# Recognizing a strand surface on an Aspergillus lipid transfer protein

A lone tryptophan, the only one in the sequence, marked the site studied on the phosphatidylglycerol/phosphatidylinositol transfer protein of Aspergillus. It belonged to a surface of strands and loops where hydrophobic side chains mingled with a few polar ones.

Target sequence: MKVPYFLTFFAATVSSQNVVLGLPAGQNLAPGSSTVVQIQKPMTLTGSQEVTVVIGLSSCVEYKCYPAADTMGTILYIGPYDPEQHEYSQPPYQNITVTIPQAIPKGNAQLNLAHFSLVATSAWPYLETLNQTVLIV

Starting minibinder, 80 residues: MSEEEIKKEIEEQKKKIREMLEEGDDKIDPKYNMRFFRIAKRLTKLIQKSEGNPEEDLEELLEFHFRWKKKVDEFRKKNQ

Predicted structure:
Amino acid sequence: MKVPYFLTFFAATVSSQNVVLGLPAGQNLAPGSSTVVQIQKPMTLTGSQEVTVVIGLSSCVEYKCYPAADTMGTILYIGPYDPEQHEYSQPPYQNITVTIPQAIPKGNAQLNLAHFSLVATSAWPYLETLNQTVLIV
Amino acid sequence: MSEEEIKKEIEEQKKKIREMLEEGDDKIDPKYNMRFFRIAKRLTKLIQKSEGNPEEDLEELLEFHFRWKKKVDEFRKKNQ
């Protein structure tokens, strides 16, 4: 019986954040290629309205990886976030295809996410930042 | 819409956001935040339709979001 461990993976990864950042095609990215960035929105008790997600990419070859809160790096996407239910067993998500800059140096890099929303009935702006280490190959 | 019309409309929406960010604190309420959202959404769609290199427009759009968030947060702190 193997049913519980799939739910444990998703629940454990999102307990402290409103969205979950994923790379379904893996974390090795080639300059000039396209890849899919998956952003899941697990259910919360507090209602929210989506404003914007920003996906950026920073090289970490010459300097350490700066926090996503300090810089997005090169902006690969800025626009709406409209997660949809696809599989009944998973949270709603949106797949956003981005193109890796041709000129980015090979080596360590960081994929950055900024997520802007309006929370609660006061429509108060909320910002969270996430990151994912990647390798430019 | 022609590329010239798109570029003109992009600059018009940027102007609306800049004016909004320069407004006084007595304008910060839920309607203020919804107004920012609507303008930013339209600006995003226009940039996506535009031909050419969008890098400068995308960077400015990002800066508008951070400036909006900072302005609203500072208002909340002052009026706790």

All structures and outcomes here were predicted from modelled interfaces, and none was measured.

The binder's third helix lay along the strands, from Leu58 against target Ile75 and Ile78 to Arg76 against target Trp124. Its second helix met target Gln49, Val51 and Ala123. Each mutant was made from, and compared with, the best design so far, called the reference.

## The tryptophan end and its neighboring loop

The mutant F66R+R76K ranked worse than the starting design. On binder helix 3, Phe66 had rested against target Phe116 and Leu127, and Arg76 against target Trp124. The mutant could not be placed reliably, so its contacts were unknown. A charge may have been unwelcome in that hydrophobic patch, but the two edits were not separated.

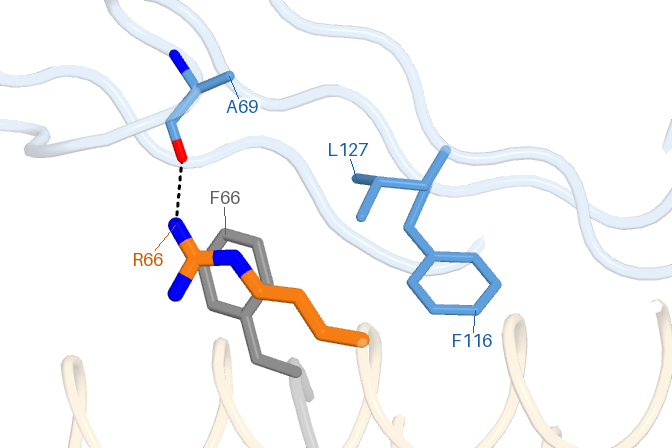
F66R beside target Ala69, Phe116 and Leu127, with the old side chain in gray, the new one in orange and target residues in blue. Here and below, any dashes link polar atoms that lie close in one sampled model; the text counts only contacts that most of the models share.

P30K ranked far higher and became the reference. Pro30, on binder helix 2, had only grazed target Ser122 and Ala123. Lysine lay against both and hydrogen-bonded to the backbone of target Thr121, while binder Phe37 gained contact with target Gln49. A long hydrogen-bond donor apparently suited this loop.

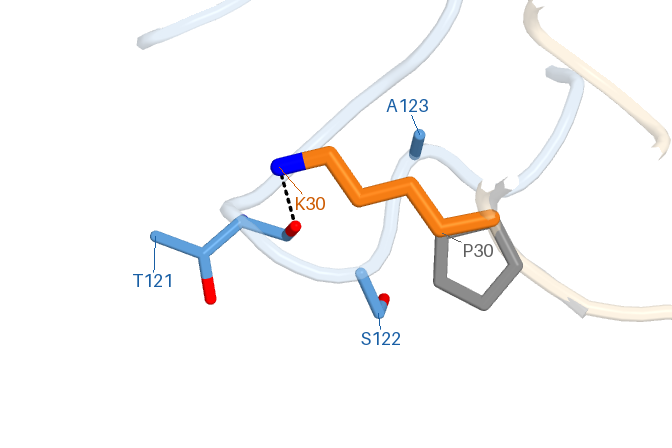
P30K near target Thr121, Ser122 and Ala123, with the old binder laid onto the new pose.

The calculation strongly disfavored F75L. Phe75, on binder helix 3, had leaned on target Trp124, and with leucine no dependable arrangement of the complex emerged. Leucine is also hydrophobic, so the result suggested that the tryptophan needed the broader face of an aromatic ring.

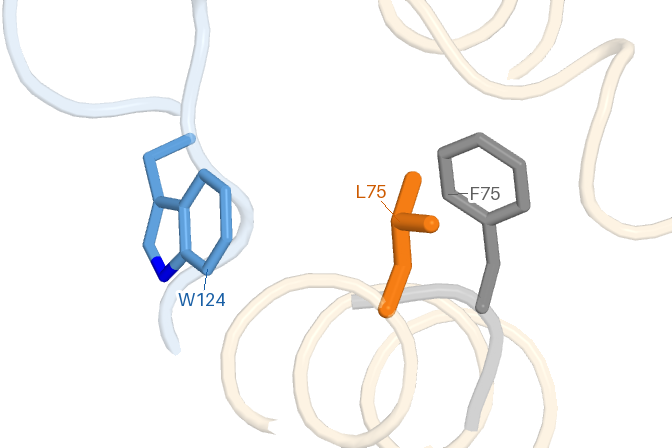
F75L beside target Trp124.

K30L ranked far lower than the reference. Leucine still touched target Ala123, but lost the contact with Ser122 and the hydrogen bond to Thr121. Its side chain has no donor to offer a backbone carbonyl, which probably accounted for the fall.

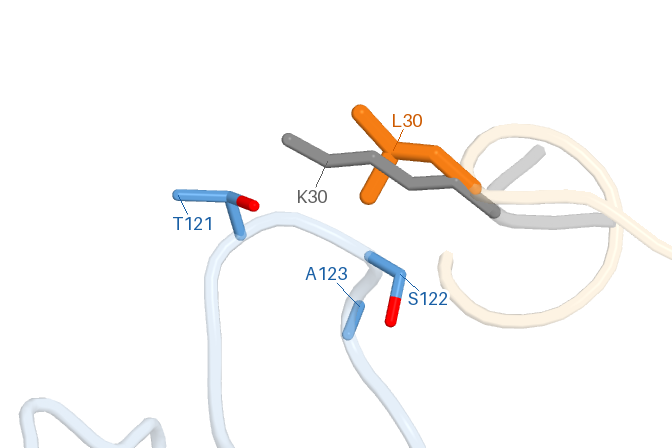
K30L with target Thr121, Ser122 and Ala123.

With K30R, the ranking was essentially unchanged, and lysine stayed. Arginine kept the hydrogen bond to target Thr121 and the contact with Ser122, though not that with Ala123. Taken together, the residues tried here pointed to a long, positively charged donor as the useful feature.

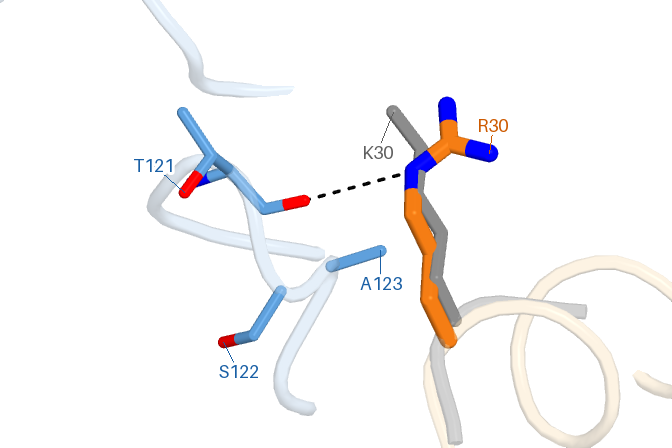
K30R with target Thr121, Ser122 and Ala123.

## Around target Thr52 and Ile78

H65V+D73E ranked far worse. On binder helix 3, His65 had hydrogen-bonded to target Thr52 and nestled against it and Phe116, whereas Asp73 had no consistent partner. The mutant's position on the target was uncertain. Loss of the histidine seemed the likelier cause, although this pair could not establish that.

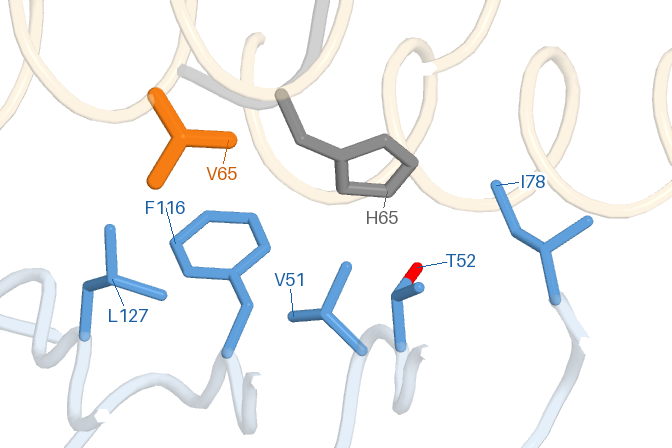
H65V among target Val51, Thr52, Ile78, Phe116 and Leu127.

The single edit H65G was also heavily disfavored. Again the model gave no trustworthy placement. Glycine removed the side chain that had met target Thr52 and Phe116, and its flexibility may also have weakened the helix.

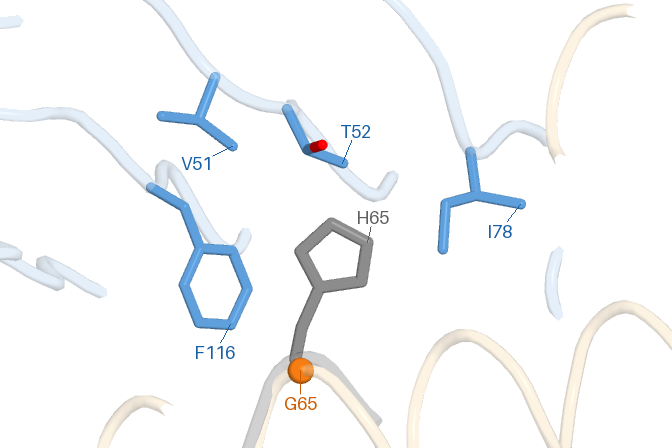
H65G near target Val51, Thr52, Ile78 and Phe116, with the mutant laid onto the earlier design's pose.

F37Y+L61Y ranked far below the reference. At binder position 37, tyrosine kept target Val51 but exchanged Gln49 for Glu50 and Leu118. Binder Tyr61 retained target Ile78 and added a hydrogen bond to Thr52. Meanwhile binder Thr44 gained target Gly79, and binder Leu62 lost target Met72 and Ile75. The larger side chains may have shifted the helices at the expense of hydrophobic packing, but neither edit could be blamed alone.

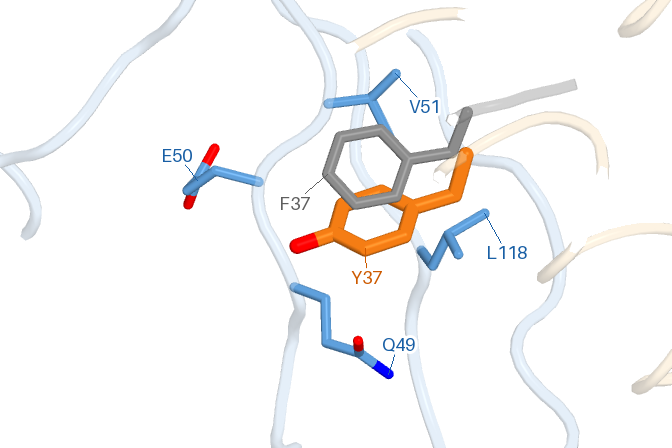
F37Y beside target Gln49, Glu50, Val51 and Leu118.

The calculation favored T44A+E55Q, and both edits entered the reference. On binder helix 2, Ala44 brushed target Ile78 and Gly79, as threonine had, and now Pro80 too. On helix 3, Gln55 lightly met target Thr74 and Ile75, where glutamate had made no lasting contact. Binder Asn33 also gained target Leu118, and binder Lys41 gained target Pro80. Less bulk or the loss of a charge may have let the binder settle closer; the contributions were not isolated.

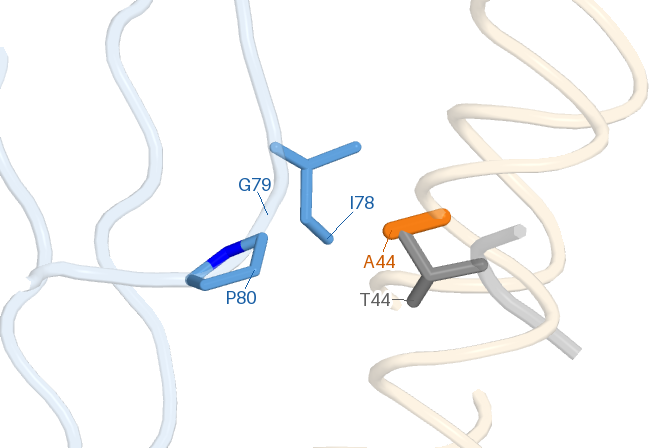
T44A beside target Ile78, Gly79 and Pro80.

H65M ranked far lower than this new reference. Methionine preserved contact with target Thr52 and Phe116 but lacked the hydrogen bond. Binder Ala44 and Gln48 gained interactions with target Ile78, while binder Lys41 left target Pro80. Hydrophobic filling appeared to be a poor substitute for histidine's polar ring.

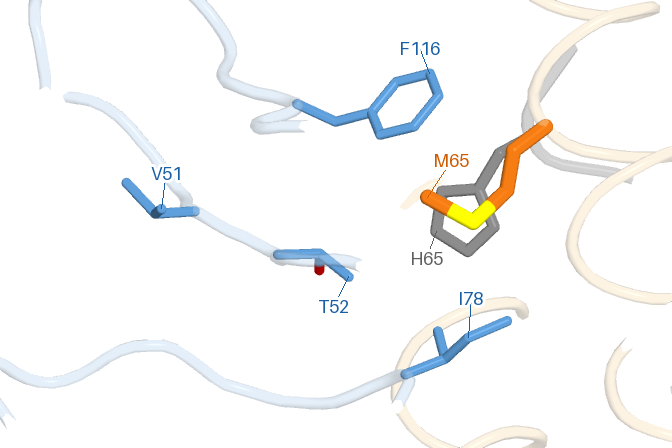
H65M among target Val51, Thr52, Ile78 and Phe116.

Combined as H65M+F66R, two earlier edits ranked far worse than the reference. Binder Met65 touched only target Phe116. Binder Arg66 gave up target Phe116 and Leu127 for a hydrogen bond to the backbone of target Ala69, and among other shifts, binder Leu61 lost target Ile78. Since H65M had already been very costly alone, arginine's share remained unclear.

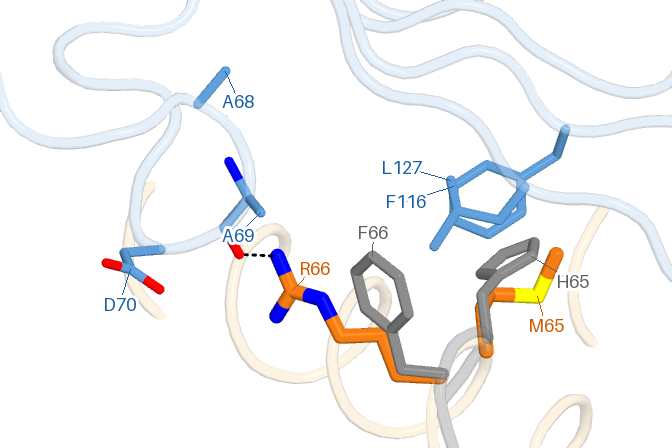
H65M+F66R near target Ala69, Phe116 and Leu127, with the old binder laid onto the new pose.

## The strand from target Gln49 to Val54

F37A ranked higher and was carried forward. On binder helix 2, alanine kept the contact with target Val51 and relinquished Gln49. A turn away, binder Lys41 now lay against Val51 and hydrogen-bonded to the backbone of target Glu50, while binder Lys30 picked up target Ser122. Removing the ring plausibly gave Lys41 access to the strand.

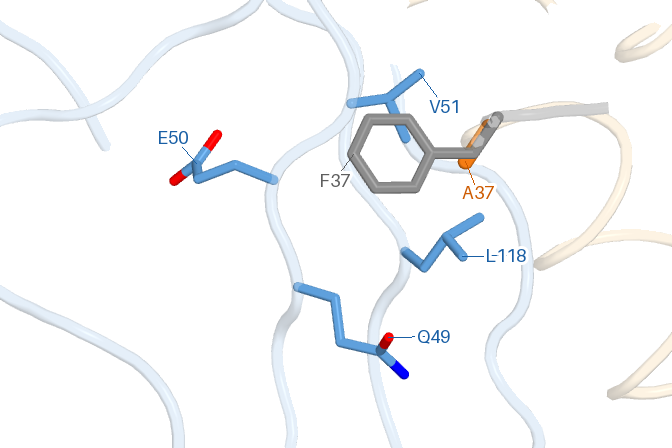
F37A beside target Gln49, Glu50, Val51 and Leu118.

H65R was strongly disfavored by the calculation. Like histidine, arginine hydrogen-bonded to target Thr52 and touched Phe116, and it also reached Ile78. However, binder Asn33, Lys41 and Ala44 lost target Leu118, Pro80 and Ile78, respectively, although binder Ala37 gained Leu118. A bond to Thr52 was evidently insufficient, and the longer, charged side chain may have disturbed the seating of helix 2.

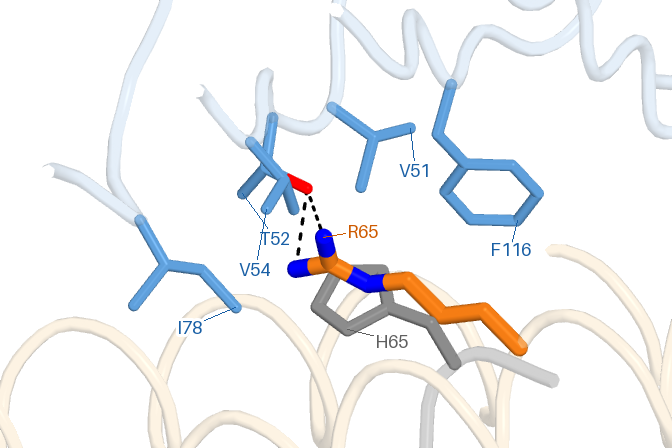
H65R among target Val51, Thr52, Val54, Ile78 and Phe116.

L62Y ranked about level with the reference and was not retained. From binder helix 3, tyrosine met the same target residues as leucine: Val54, Met72, Ile75 and Phe116. Binder Phe66 lost its own contact with Phe116. This patch seemed to accept a larger ring without rewarding it.

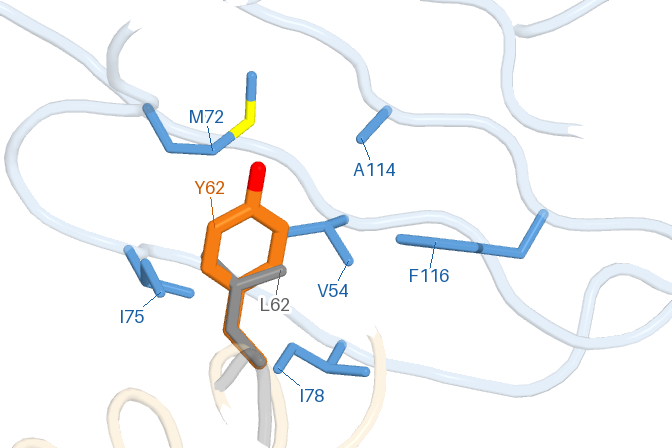
L62Y among target Val54, Met72, Ile75, Ile78, Ala114 and Phe116.

M34E made little difference to the ranking, so methionine remained. Met34, on binder helix 2, had by now only skimmed target Gln49, Leu118 and Ala123. Glutamate lay against Gln49 and hydrogen-bonded to it, perhaps merely replacing bonds that both groups could make with water.

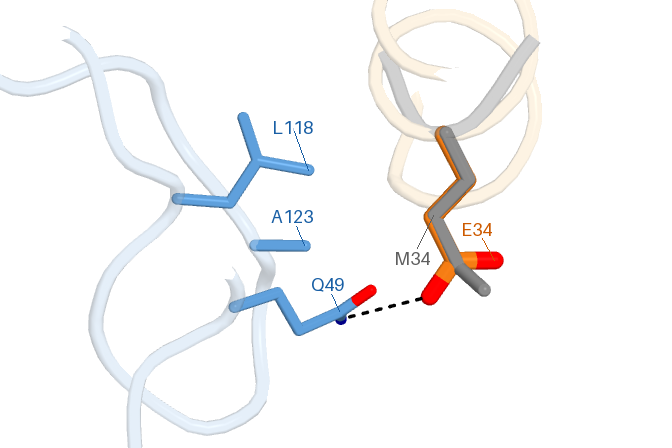
M34E near target Gln49, Leu118 and Ala123.

## The strands from target Phe116 to Leu127

F66M was neither favored nor disfavored, and the reference stood. Methionine covered target Phe116 and Leu127 as phenylalanine had, although binder Leu62 lost target Val54. Hydrophobic bulk appeared to serve here even without an aromatic ring.

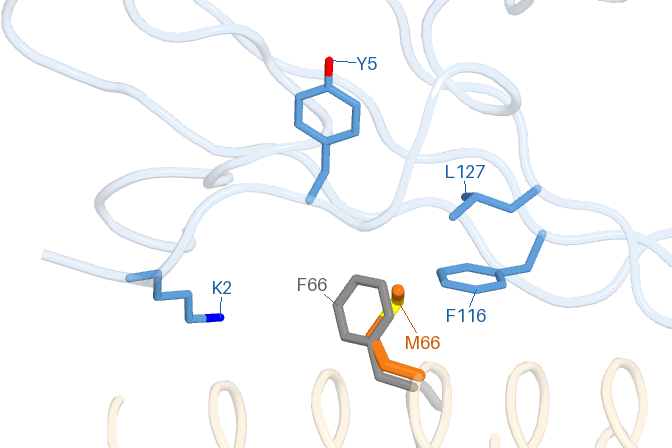
F66M with target Lys2, Tyr5, Phe116 and Leu127.

K41S+K69R ranked lower. Binder Ser41 lost the hydrogen bond to target Glu50 and the contact with Val51, and scarcely reached Pro80. Binder Arg69 kept target Leu127 but lost Pro125 and Tyr126. Binder Ala44 and Gln48 also parted from target Ile78. Both edited positions surrendered contacts, so either could have been responsible.

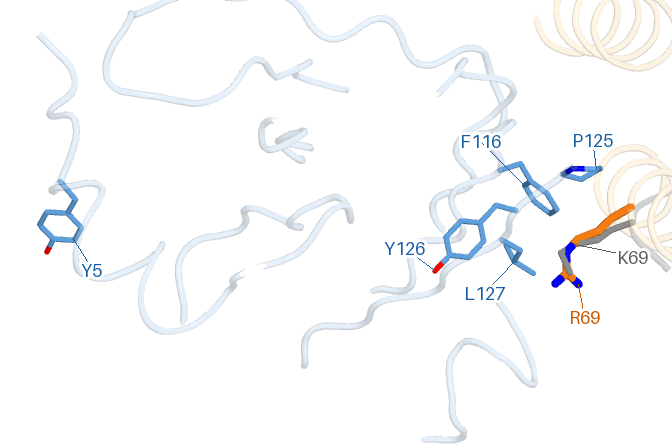
K69R near target Tyr5, Phe116, Pro125, Tyr126 and Leu127.

With W68H, the design ranked far worse. Trp68, on binder helix 3, had spanned target Leu118 and Pro125, whereas histidine reached only Pro125. Binder His65 gained packing against target Thr52, but binder Asn33, Lys41 and Ala44 lost contacts. The large indole probably both covered the hydrophobic surface and helped position the neighboring helix.

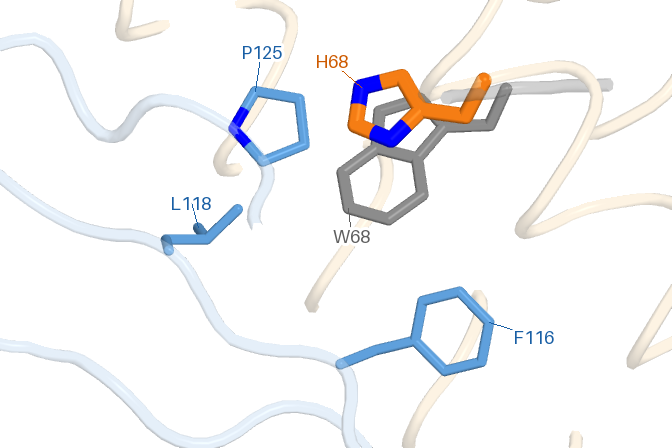
W68H beside target Phe116, Leu118 and Pro125.

## The isoleucine patch

L58V ranked below the reference. On binder helix 3, valine kept leucine's contacts with target Ile75 and Ile78 and added Val54, so local contacts did not explain the outcome. Binder Ala37, Ile47 and Gln55 gained interactions, while Asn33 lost target Leu118 and Lys41 lost target Glu50 and Pro80. The shorter, beta-branched residue, less suited to a helix, may have altered how the binder sat.

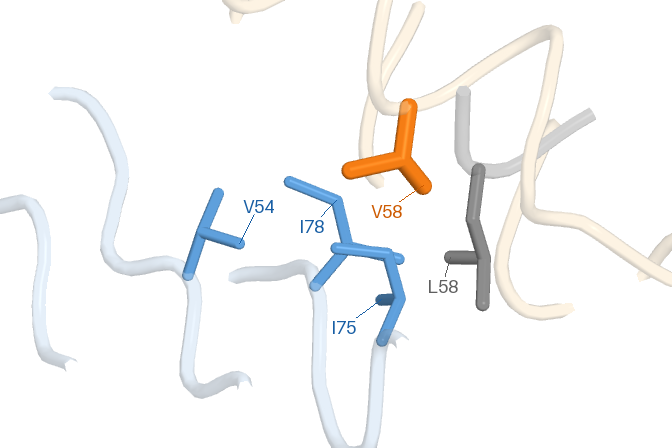
L58V beside target Val54, Ile75 and Ile78.

## The interface as a whole

The best design carried P30K+F37A+T44A+E55Q. It ranked far higher than the start, and its interface was predicted with confidence.

Final sequence: MSEEEIKKEIEEQKKKIREMLEEGDDKIDKKYNMRFARIAKRLAKLIQKSEGNPQEDLEELLEFHFRWKKKVDEFRKKNQ

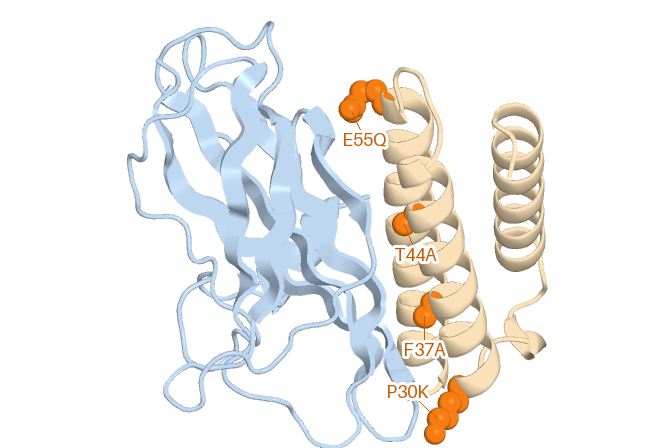
The final complex, with the target in pale blue, the binder in pale orange and side chains that differ from the start as orange spheres.

The predictions favored a largely hydrophobic face on binder helix 3: leucine at 58 against the target's isoleucines, tryptophan at 68 across target Leu118 and Pro125, and phenylalanine at 75 against target Trp124. Smaller replacements were disfavored at each. Binder positions 62 and 66 tolerated other large, mostly nonpolar side chains, while arginine at 66 appeared only in lower-ranked pairs. At binder position 65, histidine's compact polar ring, bonded to target Thr52, was strongly preferred to every replacement tried.

On binder helix 2, the predictions favored a long, positive donor at 30 for the backbone of target Thr121, over proline or leucine. They also favored alanine at 37, apparently leaving room for binder Lys41 to reach the backbone of target Glu50. Binder Ala44 and Gln55 were supported only as a pair, and tyrosines at 37 and 61 were likewise disfavored only together. An added hydrogen bond did not by itself improve predicted binding, least of all when existing packing was lost.